Mutating a nanobody against a CBS domain-containing protein

The target, a CBS domain-containing protein from Nitrososphaerota (possibly one domain of it): MAQIRDIMEKNVITIEHNKTALDAARLISEKDVSFLVIMKNDSPVGVLSESDFVKRLAANDKKASAVIISEIMSSKFRWVEPETELEDAIQKMLNNNIRRLVILDDGKLVGVITQTDLTGFLRDKLLVDKTIQNIQKN

The starting nanobody: EVQLVESGGGLVQAGGSLRLFCAASGFTISDDIMAWLRQAPGKRREWVALIYRDSVKRYADSVKDRFTISRDNAKNTVSLQMNSLKPEDTAIYFCARFEGGTDMLWGQGTQVTVSS

Backbone model:
Amino acid sequence: MAQIRDIMEKNVITIEHNKTALDAARLISEKDVSFLVIMKNDSPVGVLSESDFVKRLAANDKKASAVIISEIMSSKFRWVEPETELEDAIQKMLNNNIRRLVILDDGKLVGVITQTDLTGFLRDKLLVDKTIQNIQKN
Amino acid sequence: EVQLVESGGGLVQAGGSLRLFCAASGFTISDDIMAWLRQAPGKRREWVALIYRDSVKRYADSVKDRFTISRDNAKNTVSLQMNSLKPEDTAIYFCARFEGGTDMLWGQGTQVTVSS
Repeated sequence: MAQIRDIMEKNVITIEHNKTALDAARLISEKDVSFLVIMKNDSPVGVLSESDFVKRLAANDKKASAVIISEIMSSKFRWVEPETELEDAIQKMLNNNIRRLVILDDGKLVGVITQTDLTGFLRDKLLVDKTIQNIQKN
Repeated sequence: EVQLVESGGGLVQAGGSLRLFCAASGFTISDDIMAWLRQAPGKRREWVALIYRDSVKRYADSVKDRFTISRDNAKNTVSLQMNSLKPEDTAIYFCARFEGGTDMLWGQGTQVTVSS
């Protein structure tokens, strides 16, 4: 069975919690990612998504250069271990109404995964299963 | 023009090993789901091994632990290492790319013959 380690994005884009929202916005734009993992030294302490910018910065008419990341980040992020089975990770996203998971291996940041990543893999698996089934019938 | 060309087939004694190669042209294999299938004389075509876009691998029960699928993105090739070969592995082996729906793009195949 597929484990999260098999499909996770290992190149995690991070930024320190005490940088500005402007620094984070530029990094999101430059790296073409939808969220960042927020670090305090070696420890992941939150996530910052495009929706956090909308809800906690733009909607409050604040300047990105004047706001610190820790003021707008989501500190209650969900995580799984790399050995986590795909089904369990999907269930955790659904149960918590989240579209992203951080992957920690013994507390160390080793990857991230999005709902889009999971959907893409599931589409591929369904295509393969149907195609194999049709080959075996004929 | 999109094309798959298999190579590496031949005659081998039971218990032996053989490595098949599939060269792809006209597309980049890392963007697709690739597979090896085989067809023995008088039998239906059966899947053998496949590799997803994210490099997750899957094997038919009959070849599990004996065959290994690999992808070389730099050479744009897929390979199949076949160990501990048995006479029932005798078949034409096809490289294939999964396409939308139930379609597959096929190569012309390479013959593998395992003698006892």

The site is mainly the target's C-terminal helical stretch, from F121 to Q136, together with D6 and I7 near its N-terminus. The binder's CDR2 lies against the F121 end, CDR3 sits around T131, and framework residues meet I132, I135 and the tail. Numbering runs sequentially along each chain and follows no antibody scheme.

All structures and binding effects here, however believable, are computed and have not been measured. Each variant is made from the best design so far, the incumbent, and compared with it. Mutations are always in the binder.

1. The first mutation is D to V at position 54, in CDR2, where the aspartate lies against the target's I7 and F121. Predicted affinity increases, and the variant becomes the incumbent. Valine touches the same two residues, so the likely gain comes from replacing a charge, which is costly to shield from water, with a nonpolar group that suits both neighbours.

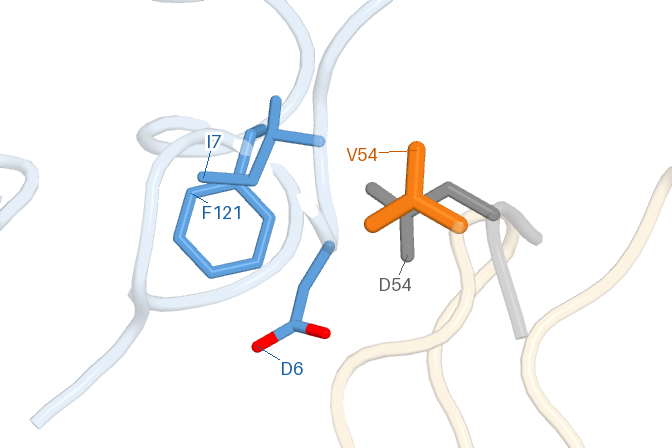
D to V at position 54 beside target D6, I7 and F121, with the old side chain gray, the new one orange and the target blue. In every panel, a dashed line is a polar contact in that particular model; the discussion ignores those that don't recur across predictions.

2. Next comes D to T at position 103, a CDR3 residue with no stable target contact. The variant ranks about the same and is not kept. Threonine finds no partner either, which probably explains why removing this charge matters so little.

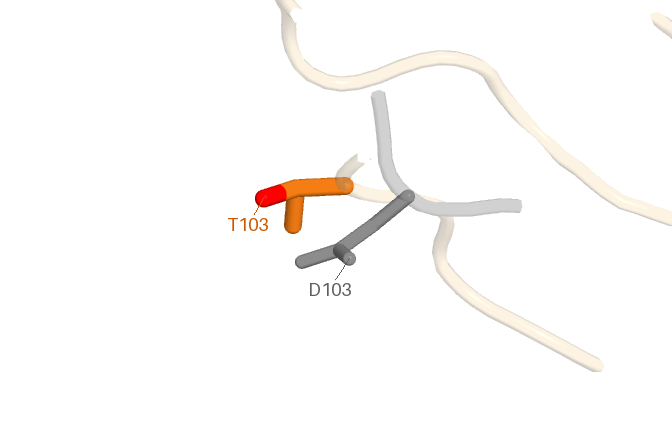
D to T at position 103, with no target residue near enough to draw.

3. L to N at position 50 replaces a CDR2 leucine resting on the target's V128. Predicted affinity is essentially unchanged, and the incumbent stays. Asparagine only grazes V128, while the binder's framework gains contacts with I135 and Q136 and loses a hydrogen bond to N138. Either these shifts balance out or the leucine contributes little.

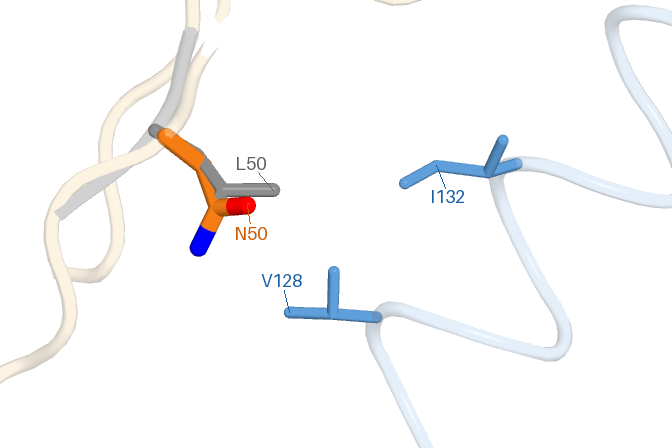
L to N at position 50, near target V128 and I132.

4. Y to Q at position 52 alters a CDR2 residue that spans the target's F121, D124, K125 and V128. This variant ranks worse. Glutamine keeps only F121, suggesting that a slim polar chain cannot cover the helix as the broad tyrosine ring does.

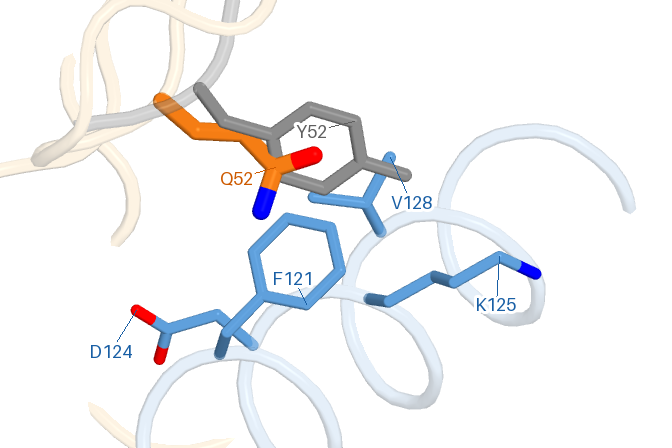
Y to Q at position 52, with target F121, D124, K125 and V128.

5. Three mutations arrive together: L to M at position 50, R to Y at 53 and T to W at 102. On the target, the leucine touches V128, the arginine forms a salt bridge with D124 close to the like-charged R123, and the CDR3 threonine meets K130 and T131. Predicted affinity decreases. Methionine adds I132 and tryptophan keeps only K130. Tyrosine turns toward I7, D117, G120 and F121, while the binder's V54 loses I7 and F121. Giving up both the salt bridge and the valine's packing may outweigh the new contacts.

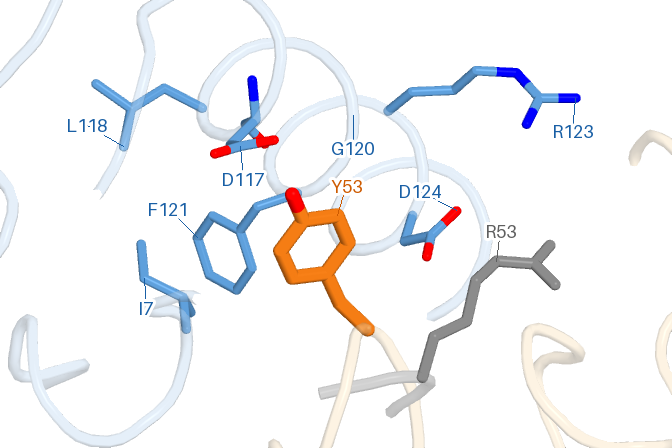
R to Y at position 53, with target residues including I7, D117, F121 and D124.

6. This variant combines L to F at position 50, V to I at 54 and T to V at 102. The old residues contact the target's V128, its I7 and F121, and its K130 and T131, respectively. It is a poorer predicted binder. Phenylalanine adds I132, isoleucine keeps both partners, and valine trades T131 for N134. These contacts offer no clear explanation for the decline.

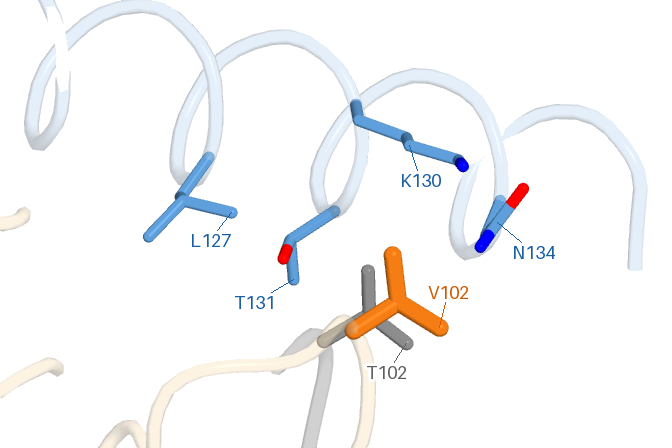
T to V at position 102, near target L127, K130, T131 and N134.

7. I to M at position 33, in CDR1, accompanies F to G at 98 and G to Q at 101, in CDR3. The isoleucine lies on the target's D124 and V128, the phenylalanine covers V128 and T131, and the glycine brushes L127 and T131. The variant ranks far worse, and no reliable binding arrangement emerges. Removing an aromatic ring from the middle of the interface is a plausible cause, though the other mutations may contribute.

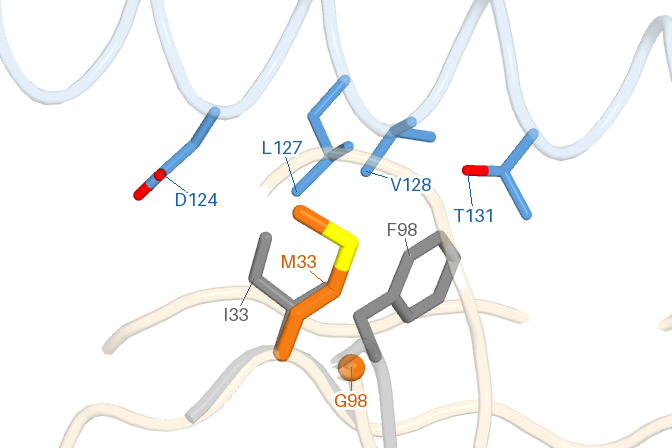
I to M at position 33 and F to G at 98, laid onto the earlier design's pose beside target D124, L127, V128 and T131.

8. CDR2 receives Y to W at position 52, R to N at 53 and R to K at 58. The tyrosine covers the target helix from F121 to V128, and the arginines form salt bridges with D124 and D129, respectively. Predicted affinity decreases sharply, and the model cannot place the binder with confidence. A bulkier ring and changes to both ion pairs may together be more than this surface accommodates.

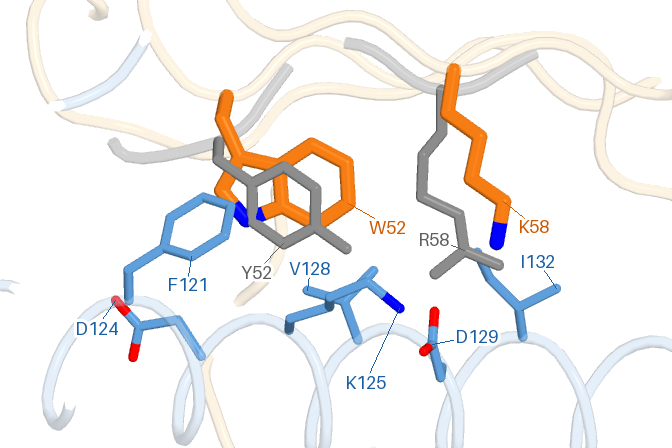
Y to W at position 52 and R to K at 58, with target residues including F121, D124 and D129.

9. Here the mutations are R to H at position 53, G to F at 101 and T to W at 102. The arginine pairs with the target's D124, the glycine skims L127 and T131, and the threonine touches K130 and T131. The result is a poorer predicted binder. Phenylalanine settles on L127 and tryptophan keeps the threonine's partners, but histidine hardly reaches D124. The added aromatic surface may not repay the lost salt bridge.

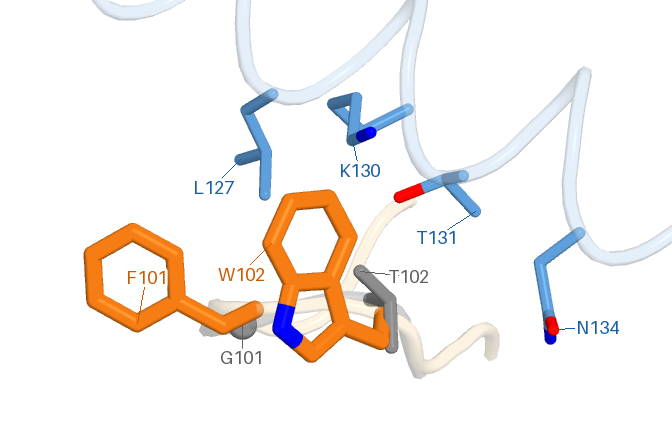
G to F at position 101 and T to W at 102, near target L127, K130, T131 and N134.

10. Y to W at position 52 returns, with R to D at 53 and S to D at 55. These replace the ring over the target helix, the partner of its D124, and a serine just touching its D6. The variant ranks much worse, with no trustworthy model of the complex. Both new aspartates would lie near acidic target residues, so repulsion is plausible, although the tryptophan could also be responsible.

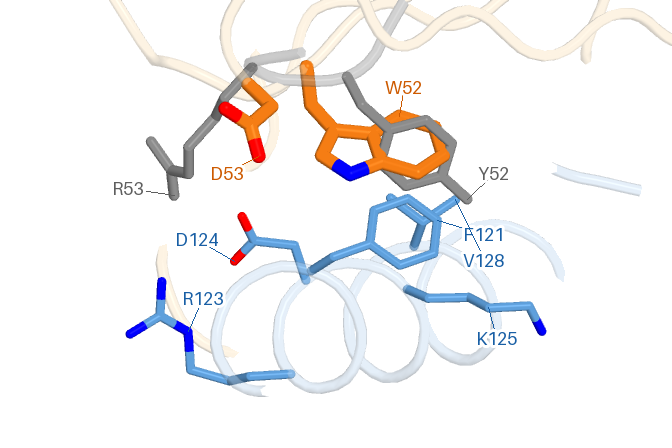
Y to W at position 52 and R to D at 53, with target residues including F121, R123 and D124.

11. V to L at position 56, in CDR2, joins G to E at 100 and T to L at 102. The valine touches the target's A2, D6 and F121, the glycine has no regular partner, and the threonine meets K130 and T131. Predicted affinity increases, and all three mutations are carried forward. The binder's L56 keeps D6 and F121, E100 makes no stable contact, and L102 adds packing and a backbone hydrogen bond with N134. Its F98 also reaches I132, and M104 and W106 reach I135. Better packing along the helix may be the reason, but no one mutation can be credited.

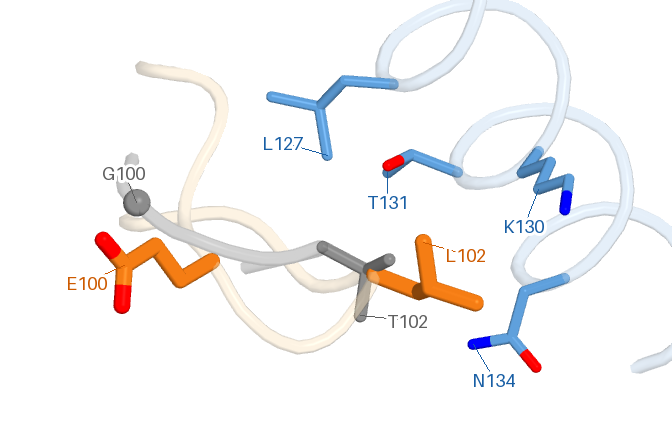
G to E at position 100 and T to L at 102, near target L127, K130, T131 and N134.

12. The next variant carries I to R at position 33, R to Y at 53 and D to Q at 103. Beforehand, the isoleucine rests on the target's D124 and V128, the arginine pairs with D124, and the aspartate grazes T131. Predicted affinity decreases steeply. The binder's R33 takes over the salt bridge, Q103 has no lasting contact, and Y53 again occupies I7 and F121 as V54 loses them. Supplying the charge from another position is evidently not enough here, perhaps because it crowds a charged group against nonpolar L127 and V128.

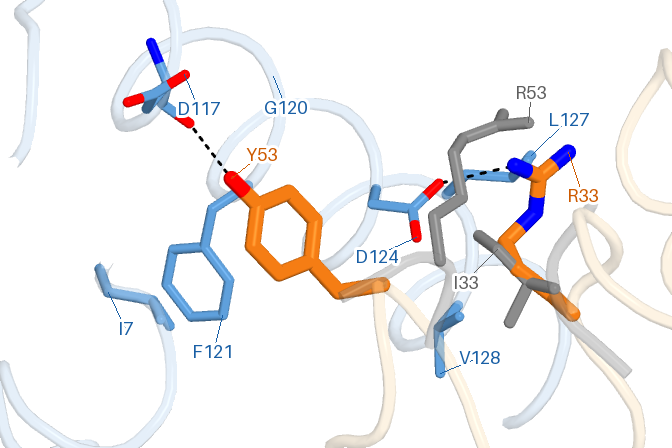
I to R at position 33 and R to Y at 53, with target residues including I7, F121, D124 and V128.

13. D to S at position 32, in CDR1, and E to L at 100 change residues without stable contacts, while L to G at 102 removes a side chain touching the target's K130, T131 and N134. The variant ranks level with the incumbent, which stays. Serine and leucine find no partners, glycine only skims L127 and T131, and the binder's extra packing on I132 and I135 disappears. The contacts do not explain the tie, which cautions against treating L102 or that packing as essential.

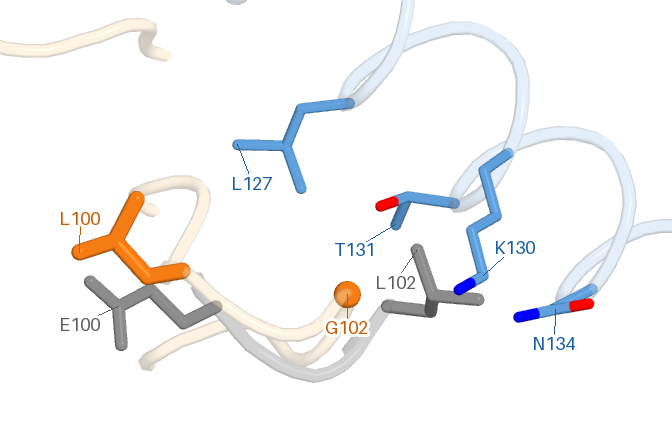
E to L at position 100 and L to G at 102, near target L127, K130, T131 and N134.

14. L to G at position 56 comes with F to R at 98 and D to L at 103. The leucine contacts the target's D6 and F121, the phenylalanine covers V128, T131 and I132, and the aspartate brushes T131. This is a far poorer predicted binder, for which no dependable placement is found. Stripping one nonpolar contact and putting a charge into another probably undermines two parts of the interface at once.

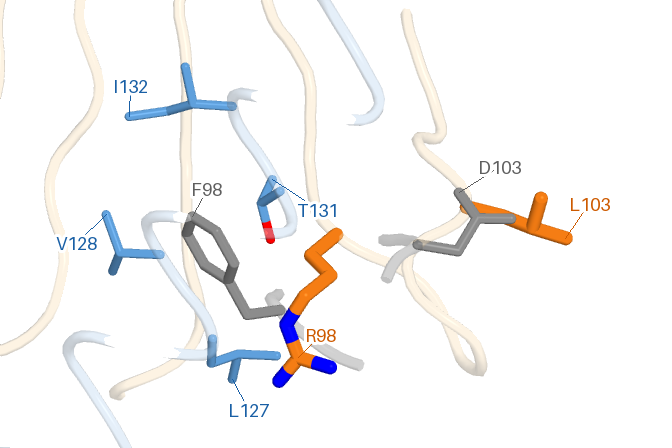
F to R at position 98 and D to L at 103, with target L127, V128, T131 and I132.

15. This variant has Y to L at position 52, F to L at 98 and L to I at 102. The old residues lie along the target helix, at F121 to V128, V128 to I132, and K130 to N134, respectively. It ranks far worse. The binder's L52 loses D124 and K125, L98 loses I132, and I102 loses T131 and the hydrogen bond to N134. All three are nonpolar, which suggests that size and shape matter as well as hydrophobicity.

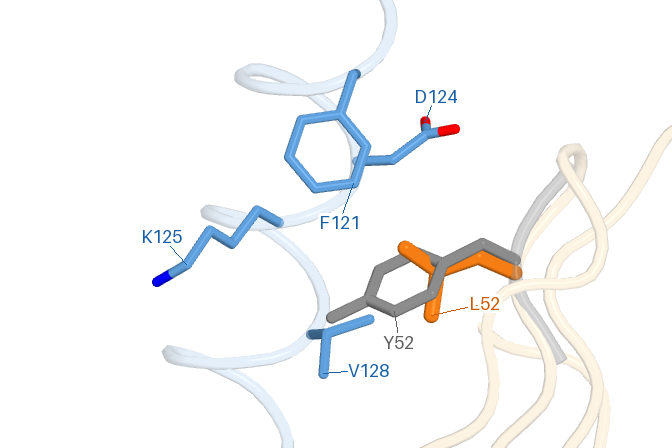
Y to L at position 52, with target F121, D124, K125 and V128.

16. S to G at position 55 and K to P at 57 alter CDR2 residues with no stable target contact, and M to V at 104 shortens a CDR3 side chain on the target's I135. The variant ranks better and becomes the incumbent. Valine keeps I135 and the binder's F98 now reaches it too, while L102 lets go of N134. Glycine and proline make no steady contact but might favor a suitable loop shape; the three effects cannot be separated.

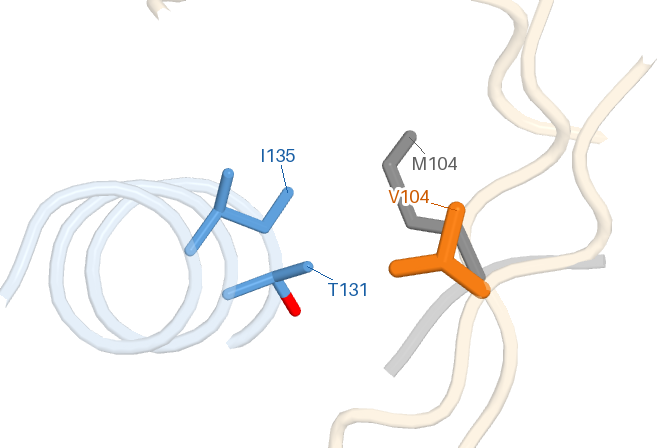
M to V at position 104, beside target T131 and I135.

17. V to S at position 54, L to A at 56 and E to G at 100 are made together. The valine touches the target's I7 and F121, the leucine touches D6 and F121, and the glutamate has no regular partner. Predicted affinity decreases markedly. Serine keeps only I7, alanine keeps only D6, and glycine grazes L127. Both smaller CDR2 residues lose F121, the likeliest source of the drop.

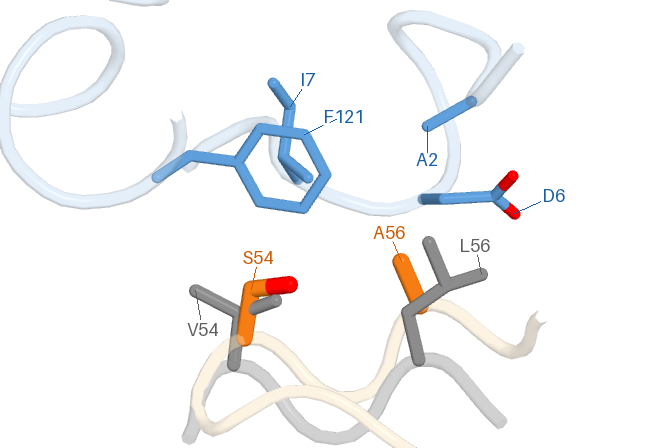
V to S at position 54 and L to A at 56, with target A2, D6, I7 and F121.

The best design overall is variant 16, which accumulates the mutations of variants 1, 11 and 16. It ranks far better than the starting nanobody, and its predicted interface carries moderate confidence.

Its sequence: EVQLVESGGGLVQAGGSLRLFCAASGFTISDDIMAWLRQAPGKRREWVALIYRVGLPRYADSVKDRFTISRDNAKNTVSLQMNSLKPEDTAIYFCARFEEGLDVLWGQGTQVTVSS

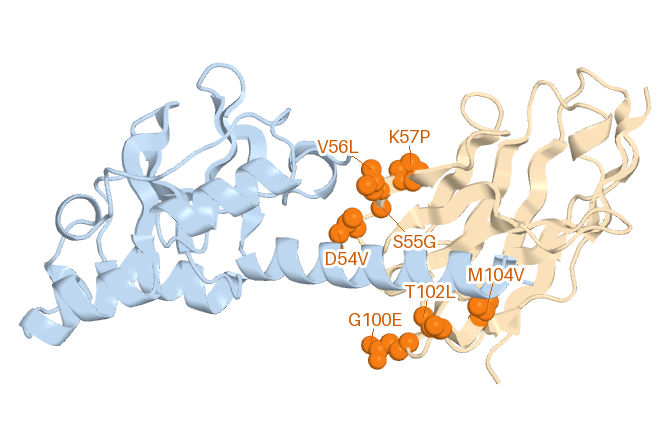
The final complex, with the target pale blue, the binder pale orange and side chains that differ from the start as orange spheres.

Against this target, the predictions favor nonpolar cover around F121, supplied by the binder's V54 and L56, and a tyrosine at 52 lying across the helix. Single mutations directly support valine over aspartate at 54 and tyrosine over glutamine at 52. The other preferences rest mostly on combined changes. They include the binder's I33 on V128, an aromatic F98 spanning V128 to I135, and arginines at 53 and 58 paired with the target's D124 and D129. Every variant replacing R53 or F98 ranks worse. The binder's L37, W47, V104 and W106 complete the modelled packing around I132 and I135.

Positions 32, 100, 102 and 103 appear more tolerant, as does position 50 toward asparagine. The predictions argue against shrinking the side chains around F121, giving up the rings at 52 and 98, placing acids near D6 and D124, or putting charges against V128. They also disfavor the variants in which a tyrosine at 53 takes V54's place on I7 and F121.